# How a nanobody meets a bacterial pyruvate kinase

The starting design is a nanobody that sets its CDR1 loop against the strands of its target, while much of CDR2, CDR3 and the neighbouring framework face a helical stretch. The target is pyruvate kinase from Bacillota, and the sequence used here may be just one domain of it.

Target sequence: MIKGIIDRFECDLAVIEVDGHTVEYPKYLLPAEAEAGDVVIINGNQFTLDKEETKKRKQEIDELMNDLFED

Starting nanobody: EVQLVESGGGLVQPGGSLRLSCAASGGTLSIYLTGWFRQAPGKEREFVAAIVSSYGTTAYADSVKGRFTISADNSKNTAYLQMNSLKPEDTAVYYCAKYNGGNGWDWGQGTLVTVSS

Modelled complex:
């Protein structure tokens, strides 16, 4: 099991960041609803979206942004 | 290791505009919180603007709202700060920074912006 974060899509490729490195995968391996910023679980050729982890990342970022405004 | 290189600073008259760029290498910007900070002589570093382009999230300090716009080009792994209606109070060294979750912040070397007649 490998966790990655979708960086972007280029043509028929998905660029995914894994362990600090970008790796390109065929776009068709990903669910049709996959978007940049989604956390993805890679198990062989099975690509599934981790919606819970994606939500947690968004919440952490929102909290950090709020903290930036405190004097 | 991520390296951040700022550019676009310079001397500009009050009311003018500048666009700063932050090019990243050794890591990606789009999925991480990336921001601009500034430090004027004799003052502490202050937050200016932040973006997470993959989530479409932006935030601005009150002092720059309506005048500055942060954006990003993920294919170029570059963040931008469009600064309009510049004031002498905006004079500072502007730093690009990327937050790496629990690993803290990566900082660029800074680019100087001087707003003066």
């Amino acid at each position: 099991m490998i966790k990655g974060i979708i960086d972007r899509f280029e043509c028929d490729l998905a660029v995914i960041e894994v362990d600090g490195h970008t790796v390109e995968y065929p776009k068709y391996l990903l669910p049709a609803e996959a978007e940049a910023g989604d956390v993805v679980i890679i198990n062989g050729n099975q690509f599934t979206l981790d919606k819970e982890e994606t939500k947690k990342r968004k919440q952490e970022i929102d909290e950090l942004m709020n903290d930036l405004f405190e004097d | 290791e991520v390296q951040l290189v700022e550019s676009g600073g310079g001397l500009v008259q009050p009311g003018g505009s500048l666009r700063l760029s932050c090019a990243a290498s050794g890591g990606t910007l789009s999925i991480y919180l990336t921001g601009w900070f500034r430090q004027a002589p004799g003052k502490e570093r202050e937050f200016v603007a932040a973006i997470v382009s993959s989530y479409g999230t932006t935030a601005y300090a009150d002092s720059v709202k309506g005048r500055f716009t942060i954006s990003a080009d993920n294919s170029k792994n570059t963040a931008y700060l469009q600064m309009n209606s510049l004031k002498p109070e905006d004079t500072a060294v502007y730093y690009c920074a990327k937050y790496n979750g629990g690993n803290g912040w990566d900082w660029g070397q800074g680019t100087l912006v001087t707003v003066s007649s």

All structures and binding effects described here are computed predictions, and none comes from an experiment. Residues are numbered sequentially along each chain, not by an antibody scheme.

On the strand side the contacts are largely polar. The binder's T28 and Y32 hydrogen-bond to target E17, its S30 bonds to target D7, and its I31 rests against target I5 and E17. The helical side is greasier: target I61, L64, M65, L68 and F69 are covered by the binder's L33, F37, F47, V52, T57, A59, Y99 and W105. Binder Y55 spans the two regions, hydrogen-bonding to target R57 and the backbone of target G37 while lying against target K58 and I61.

## Where CDR1 and CDR2 meet the strands

What happens with S to A at position 54, in CDR2? Predicted affinity increases, and the mutation is carried forward. Alanine touches target A36 just as serine does, so the hydroxyl appears dispensable beside this small nonpolar residue. Elsewhere, binder T28 switches its hydrogen bond from target E17 to D7, and binder L33 reaches target L68. The local contact alone does not explain the gain, and these shifts may contribute.

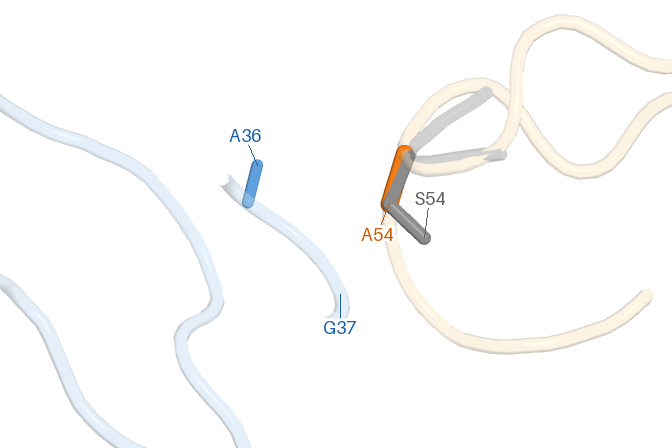
S to A at position 54 beside target A36 and G37, with the old side chain gray, the new one orange and the target's residues blue. In every panel, a dashed line is a polar contact in that particular model; the text follows the consensus of the predictions, so the two can differ.

What about Y to H at position 32 in CDR1, together with Y to D at position 55 and A to M at position 59 in CDR2? The predicted loss is large, and the mutations are dropped. The variant cannot be placed reliably on the target, so we know only what is put at risk: the bond from binder Y32 to target E17, the bridging contacts of binder Y55, and the fit of binder A59 against target F69. Any of the three could be responsible.

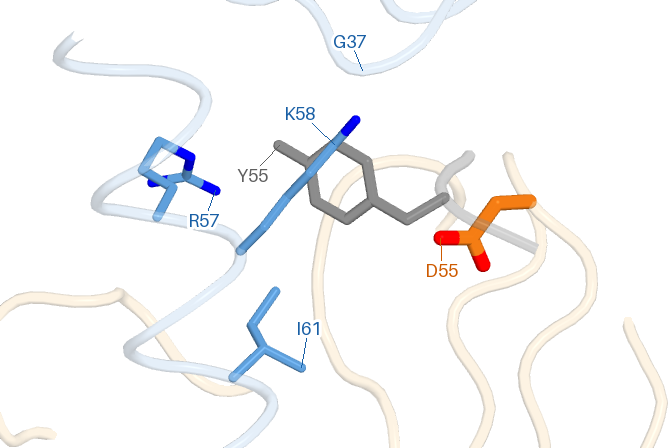
Y to D at position 55, with target G37, R57, K58 and I61.

How does CDR1 respond to I to V at position 31 and Y to N at position 32? This pair is predicted to bind worse than the best design so far and is set aside. Valine keeps the contact with target I5 and the backbone bond to target R57, but touches target D7 in place of E17. Asparagine hydrogen-bonds to target E17 and R57, yet has no ring to lay against E17. Nearby, binder T28 moves back to target E17, and binder S30 loses a bond to the backbone of target D7. Thinner cover of E17 by the two mutated residues is a plausible cause.

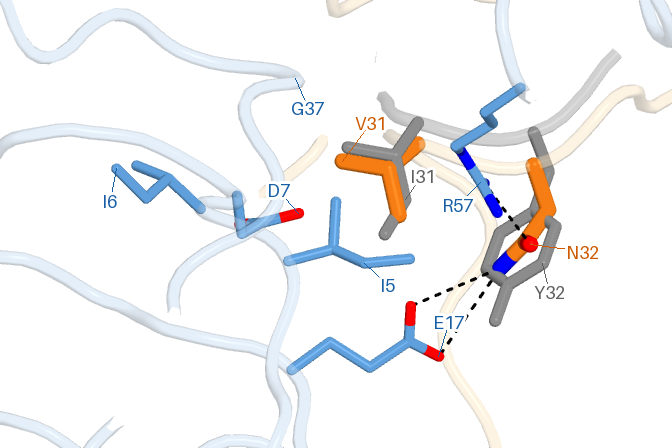
I to V at position 31 and Y to N at position 32, near target I5, D7, E17 and R57.

## Along the helical face

Does T to I at position 58, in CDR2, make a difference? Predicted affinity stays about the same, so threonine remains. It has no lasting contact with the target, and isoleucine only grazes target M65, which binder A50 now also meets. The position seems too peripheral for the extra hydrophobic surface to count.

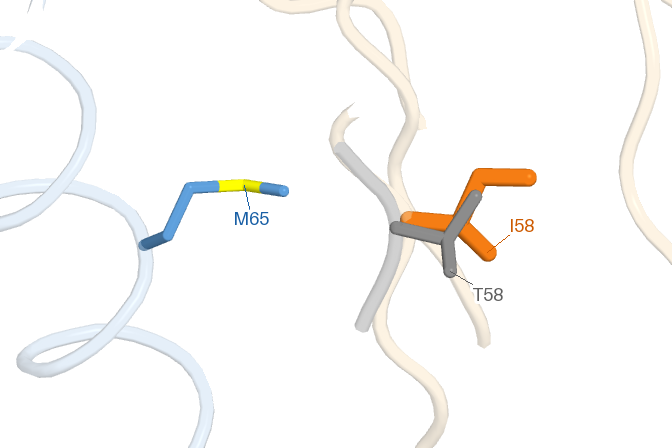
T to I at position 58, with target M65.

And L to V at position 33, in CDR1? The prediction is essentially unchanged, and leucine stays. The shorter valine holds on to target L64 and M65 but no longer reaches L68, while binder A50 takes over from binder T57 against target M65. In this setting, a smaller aliphatic side chain appears to be enough.

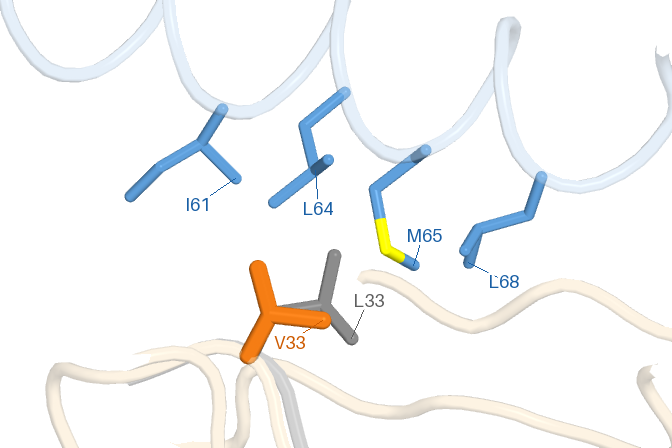
L to V at position 33, with target I61, L64, M65 and L68.

What follows from Y to W at position 55 and T to P at position 58, both in CDR2? Predicted affinity decreases sharply, and neither is kept. Tryptophan still lies against target K58 and I61, but the tyrosine's hydrogen bonds to target G37 and R57 disappear, and CDR1 gives up some of its bonding to target D7. Position 58 makes no steady contact either way, though proline could distort the backbone. This round cannot separate the two effects.

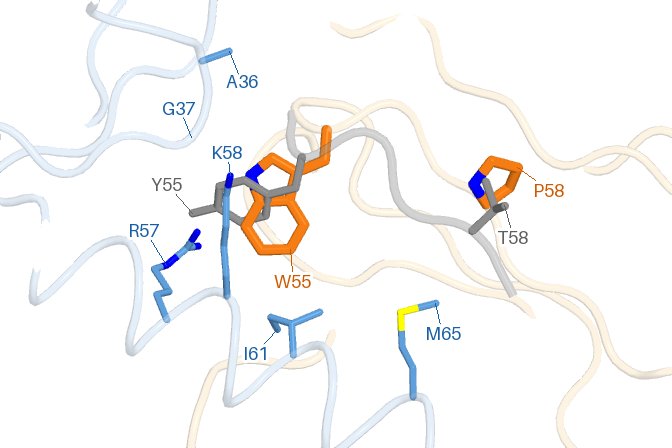
Y to W at position 55 and T to P at position 58, near target G37, R57, K58, I61 and M65.

## CDR1 and the acidic patch

Suppose we combine T to Y at position 28 and S to R at position 30, in CDR1, with Y to T at position 55: what then? The design is predicted to bind far worse and is discarded. No dependable arrangement of the complex emerges, so its contacts are unknown. The replaced T28 and S30 both hydrogen-bond to target D7, and threonine at 55 is probably too short to span the site as tyrosine does. Several attachments change at once, and none can be singled out.

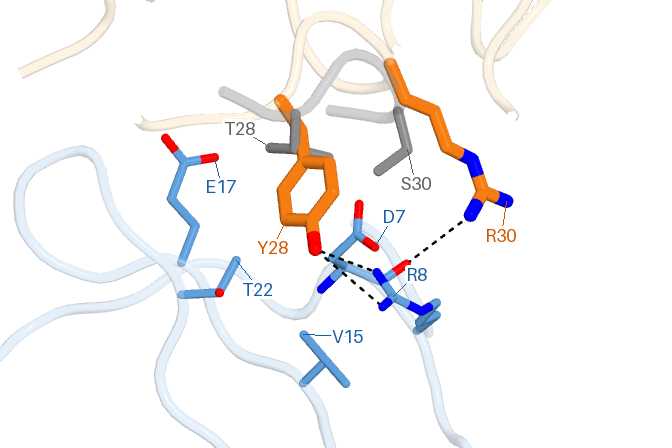
T to Y at position 28 and S to R at position 30, near target D7, R8, E17 and T22.

How do T to R at position 28 and T to V at position 34, both in CDR1, fare? They bring a predicted gain and become part of the best design so far. Arginine replaces the threonine's hydrogen bond to target D7 with a salt bridge and stretches along target T22, although this puts it near the positive charge of target R8. Position 34 has no steady target contact before or after. The salt bridge is the likeliest explanation, but valine could also help by supporting the loop.

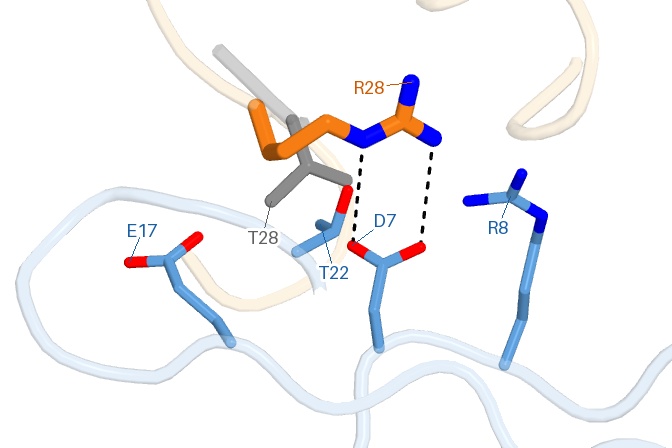
T to R at position 28, with target D7, R8, E17 and T22.

## CDR2 from helix to strands

What do A to L at position 50 and T to R at position 57 do in CDR2? Predicted affinity decreases, so the pair is not adopted. The original residues only brush the helix, whereas leucine presses on target M65 and L68, and the new arginine contacts target M65 and forms a salt bridge with target D62. These contacts look attractive and do not account for the loss. Leucine may crowd a space suited to alanine, but that is an inference.

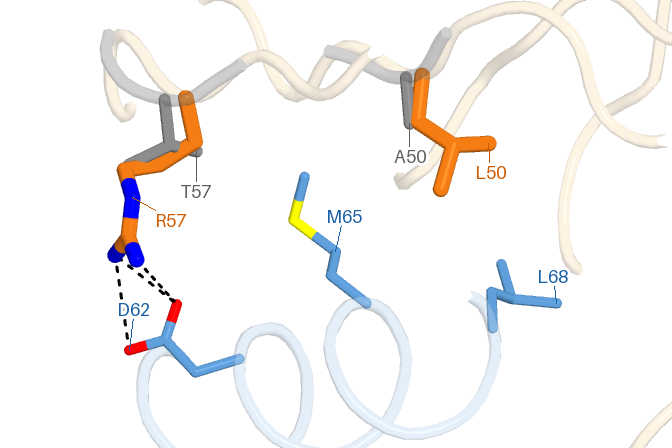
A to L at position 50 and T to R at position 57, with target D62, M65 and L68.

Where do I to D at position 31 and A to Y at position 54 take us? To a large predicted loss, which leaves the best design so far unchanged. The modelled placement is too uncertain to read contacts from. Aspartate would put a negative charge where isoleucine touches target I5 and the acidic E17, and tyrosine would put a large ring where alanine meets target A36. Repulsion and crowding are both reasonable suspects.

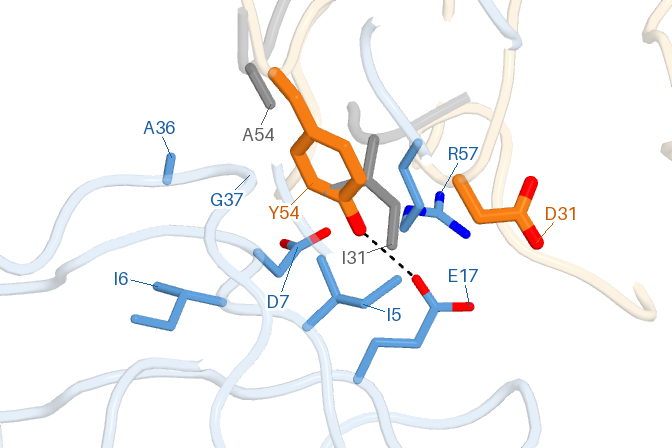
I to D at position 31 and A to Y at position 54, near target I5, D7, E17 and A36.

What of T to M at position 57, by itself? It is predicted to bind about as well, and threonine is retained. Methionine turns a glancing touch on target M65 into fuller contact with target I61, D62 and M65. The cost of ordering a flexible side chain may offset what it buries. Added contact does not guarantee a better prediction.

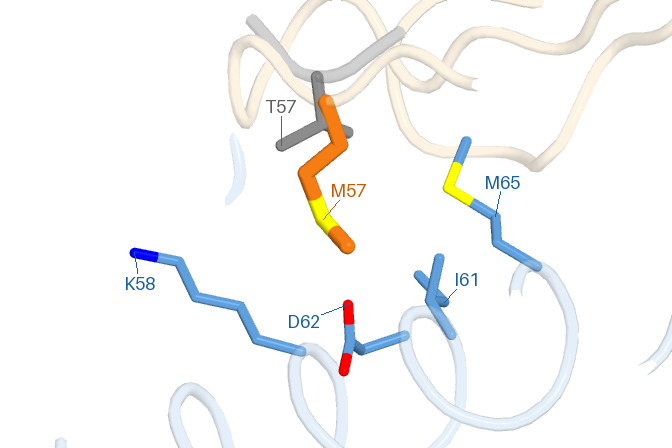
T to M at position 57, with target K58, I61, D62 and M65.

What does Y to W at position 55 do on its own? Predicted affinity decreases steeply, and tyrosine stays. Tryptophan again keeps contact with target K58 and I61 while losing the hydrogen bonds to target G37 and R57. Binder V52 also comes away from target I61, and binder W105 from target L68. This mutation therefore needs no accompanying proline to do harm. An aromatic ring seems insufficient here without the tyrosine's shape and well-placed hydroxyl.

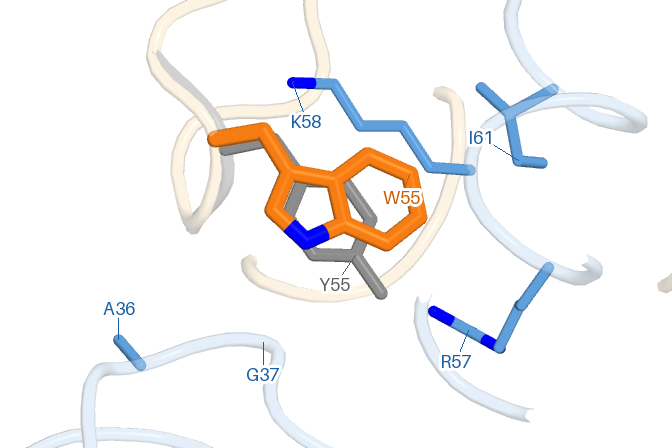
Y to W at position 55, with target A36, G37, R57, K58 and I61.

## The loops around the helix

What if T to R at position 57 comes with Y to H at position 99 and G to P at position 101, both in CDR3? This design is predicted to bind better, and all three mutations go forward. Binder R57 again pairs with target D62 and lies along target M65. Histidine keeps the tyrosine's contact with target L64, and binder L33 regains target L68. Proline, like the glycine before it, makes no steady contact, though it may stiffen the loop. The credit cannot be divided, but the result points suspicion at leucine 50 in the earlier round with this arginine.

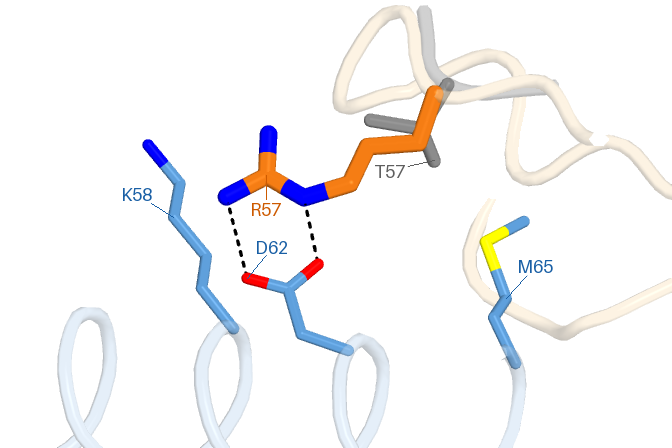
T to R at position 57, with target K58, D62 and M65.

How do I to V at position 31 and L to V at position 33 behave together? The result is a large predicted loss, and both are rejected. Binder V31 keeps target I5 but loses E17, and binder V33 trades target L68 for I61. Valine at 33 was neutral in an earlier design, while valine at 31 has now appeared in two losing pairs. That hints at position 31, although shortening both side chains may cost more than shortening either.

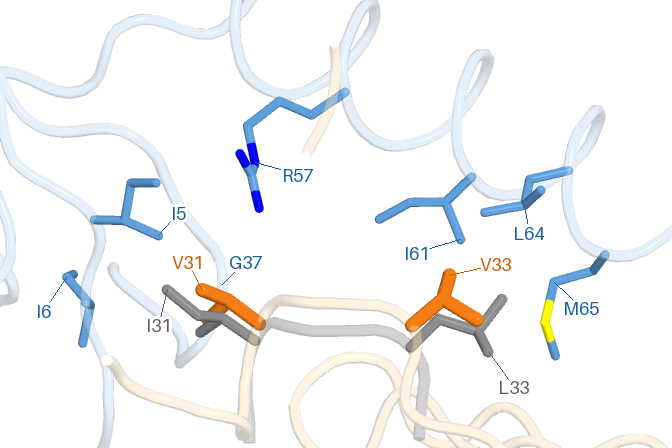
I to V at position 31 and L to V at position 33, near target I5, R57, I61, L64 and M65.

## The charged edges of the interface

What comes of R to F at position 28, A to F at position 50 and R to F at position 57? The variant is predicted to bind much worse and goes no further. Each ring finds a surface: F28 meets target D7, E17, H21 and T22, F50 meets target F69, and F57 meets target K58, I61 and M65. However, the salt bridges to target D7 and D62 vanish, and binder L33 and F37 lose target L68. Lost charge pairing and excess bulk at position 50 could both contribute.

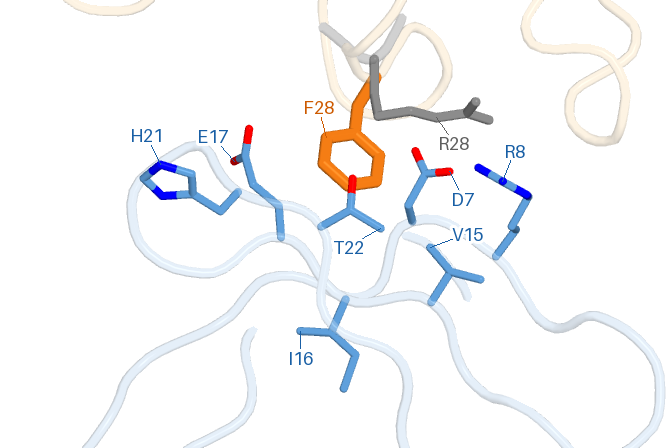
R to F at position 28, near target D7, R8, E17, H21 and T22.

What should we expect from I to N at position 31 with R to L at position 57? Predicted affinity increases, giving a new best design so far. Asparagine preserves the contact with target I5 and the backbone bond to target R57, and it hydrogen-bonds to target E17, where isoleucine only makes contact. Binder L57 gives up the salt bridge to target D62 and merely skims the helix, so that bridge is not essential. An amide suits a neighbouring carboxylate and may drive the gain, but neither mutation is tested alone.

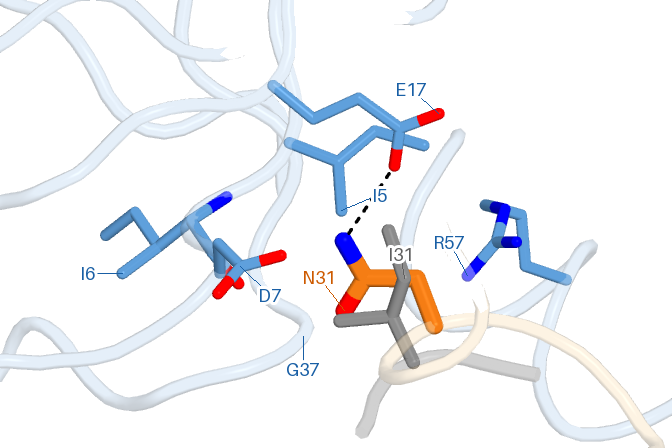
I to N at position 31, near target I5, D7, E17 and R57.

What is the effect of R to K at position 28 and H to M at position 99? Predicted affinity decreases greatly, and neither is carried forward. Lysine still touches target E17 and T22 and remains near the like charge of target R8, but it lacks the salt bridge to target D7. Methionine meets target L64 as histidine does, while binder A54 slips off target A36. Keeping the repulsion without the bridge is a plausible cause, though methionine may share the blame.

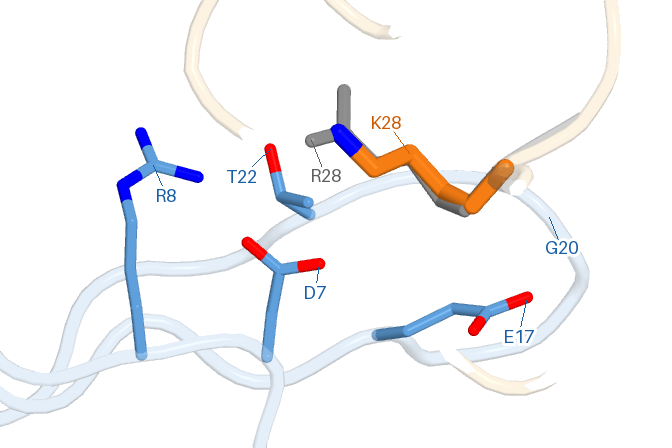
R to K at position 28, with target D7, R8, E17, G20 and T22.

## The whole interface

The best design overall comes from the round that introduces N31 and L57 into the binder. It also carries R28, V34, A54, H99 and P101. It is predicted to bind far better than the starting nanobody, and its interface is modelled with confidence.

Final nanobody: EVQLVESGGGLVQPGGSLRLSCAASGGRLSNYLVGWFRQAPGKEREFVAAIVSAYGLTAYADSVKGRFTISADNSKNTAYLQMNSLKPEDTAVYYCAKHNPGNGWDWGQGTLVTVSS

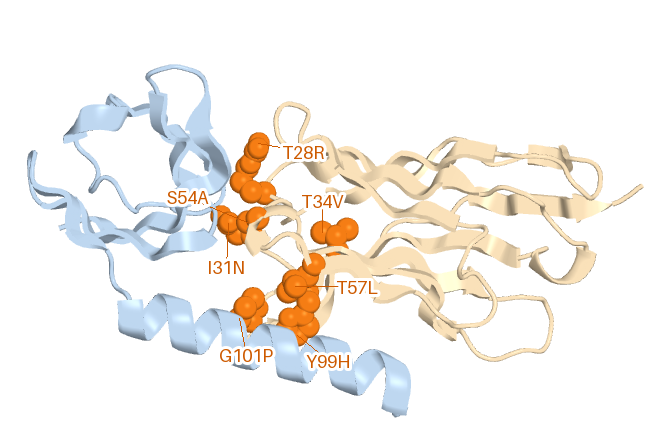
The final complex, with the target pale blue, the binder pale orange and the side chains that differ from the start as orange spheres.

What, then, does this target want from a binder? On the strands, the predictions favor polar partners for target D7 and E17: an arginine at binder position 28 that reaches D7, supported by hydrogen bonds from binder S30, N31 and Y32. Between strands and helix they favor tyrosine at 55, the preference most directly tested, with a small alanine beside it at 54. Along the helix they favor a largely hydrophobic cover from binder L33, F37, F47, A50, V52, A59 and W105, with H99 against target L64. Binder position 57 accepts quite different side chains.

The predictions argue against replacing binder Y55, even with another aromatic residue. More tentatively, because these mutations come in combinations, they also disfavor bulk at binder positions 50 and 54, valine or aspartate at 31, and trading the arginine at 28 for a side chain that no longer pairs with target D7.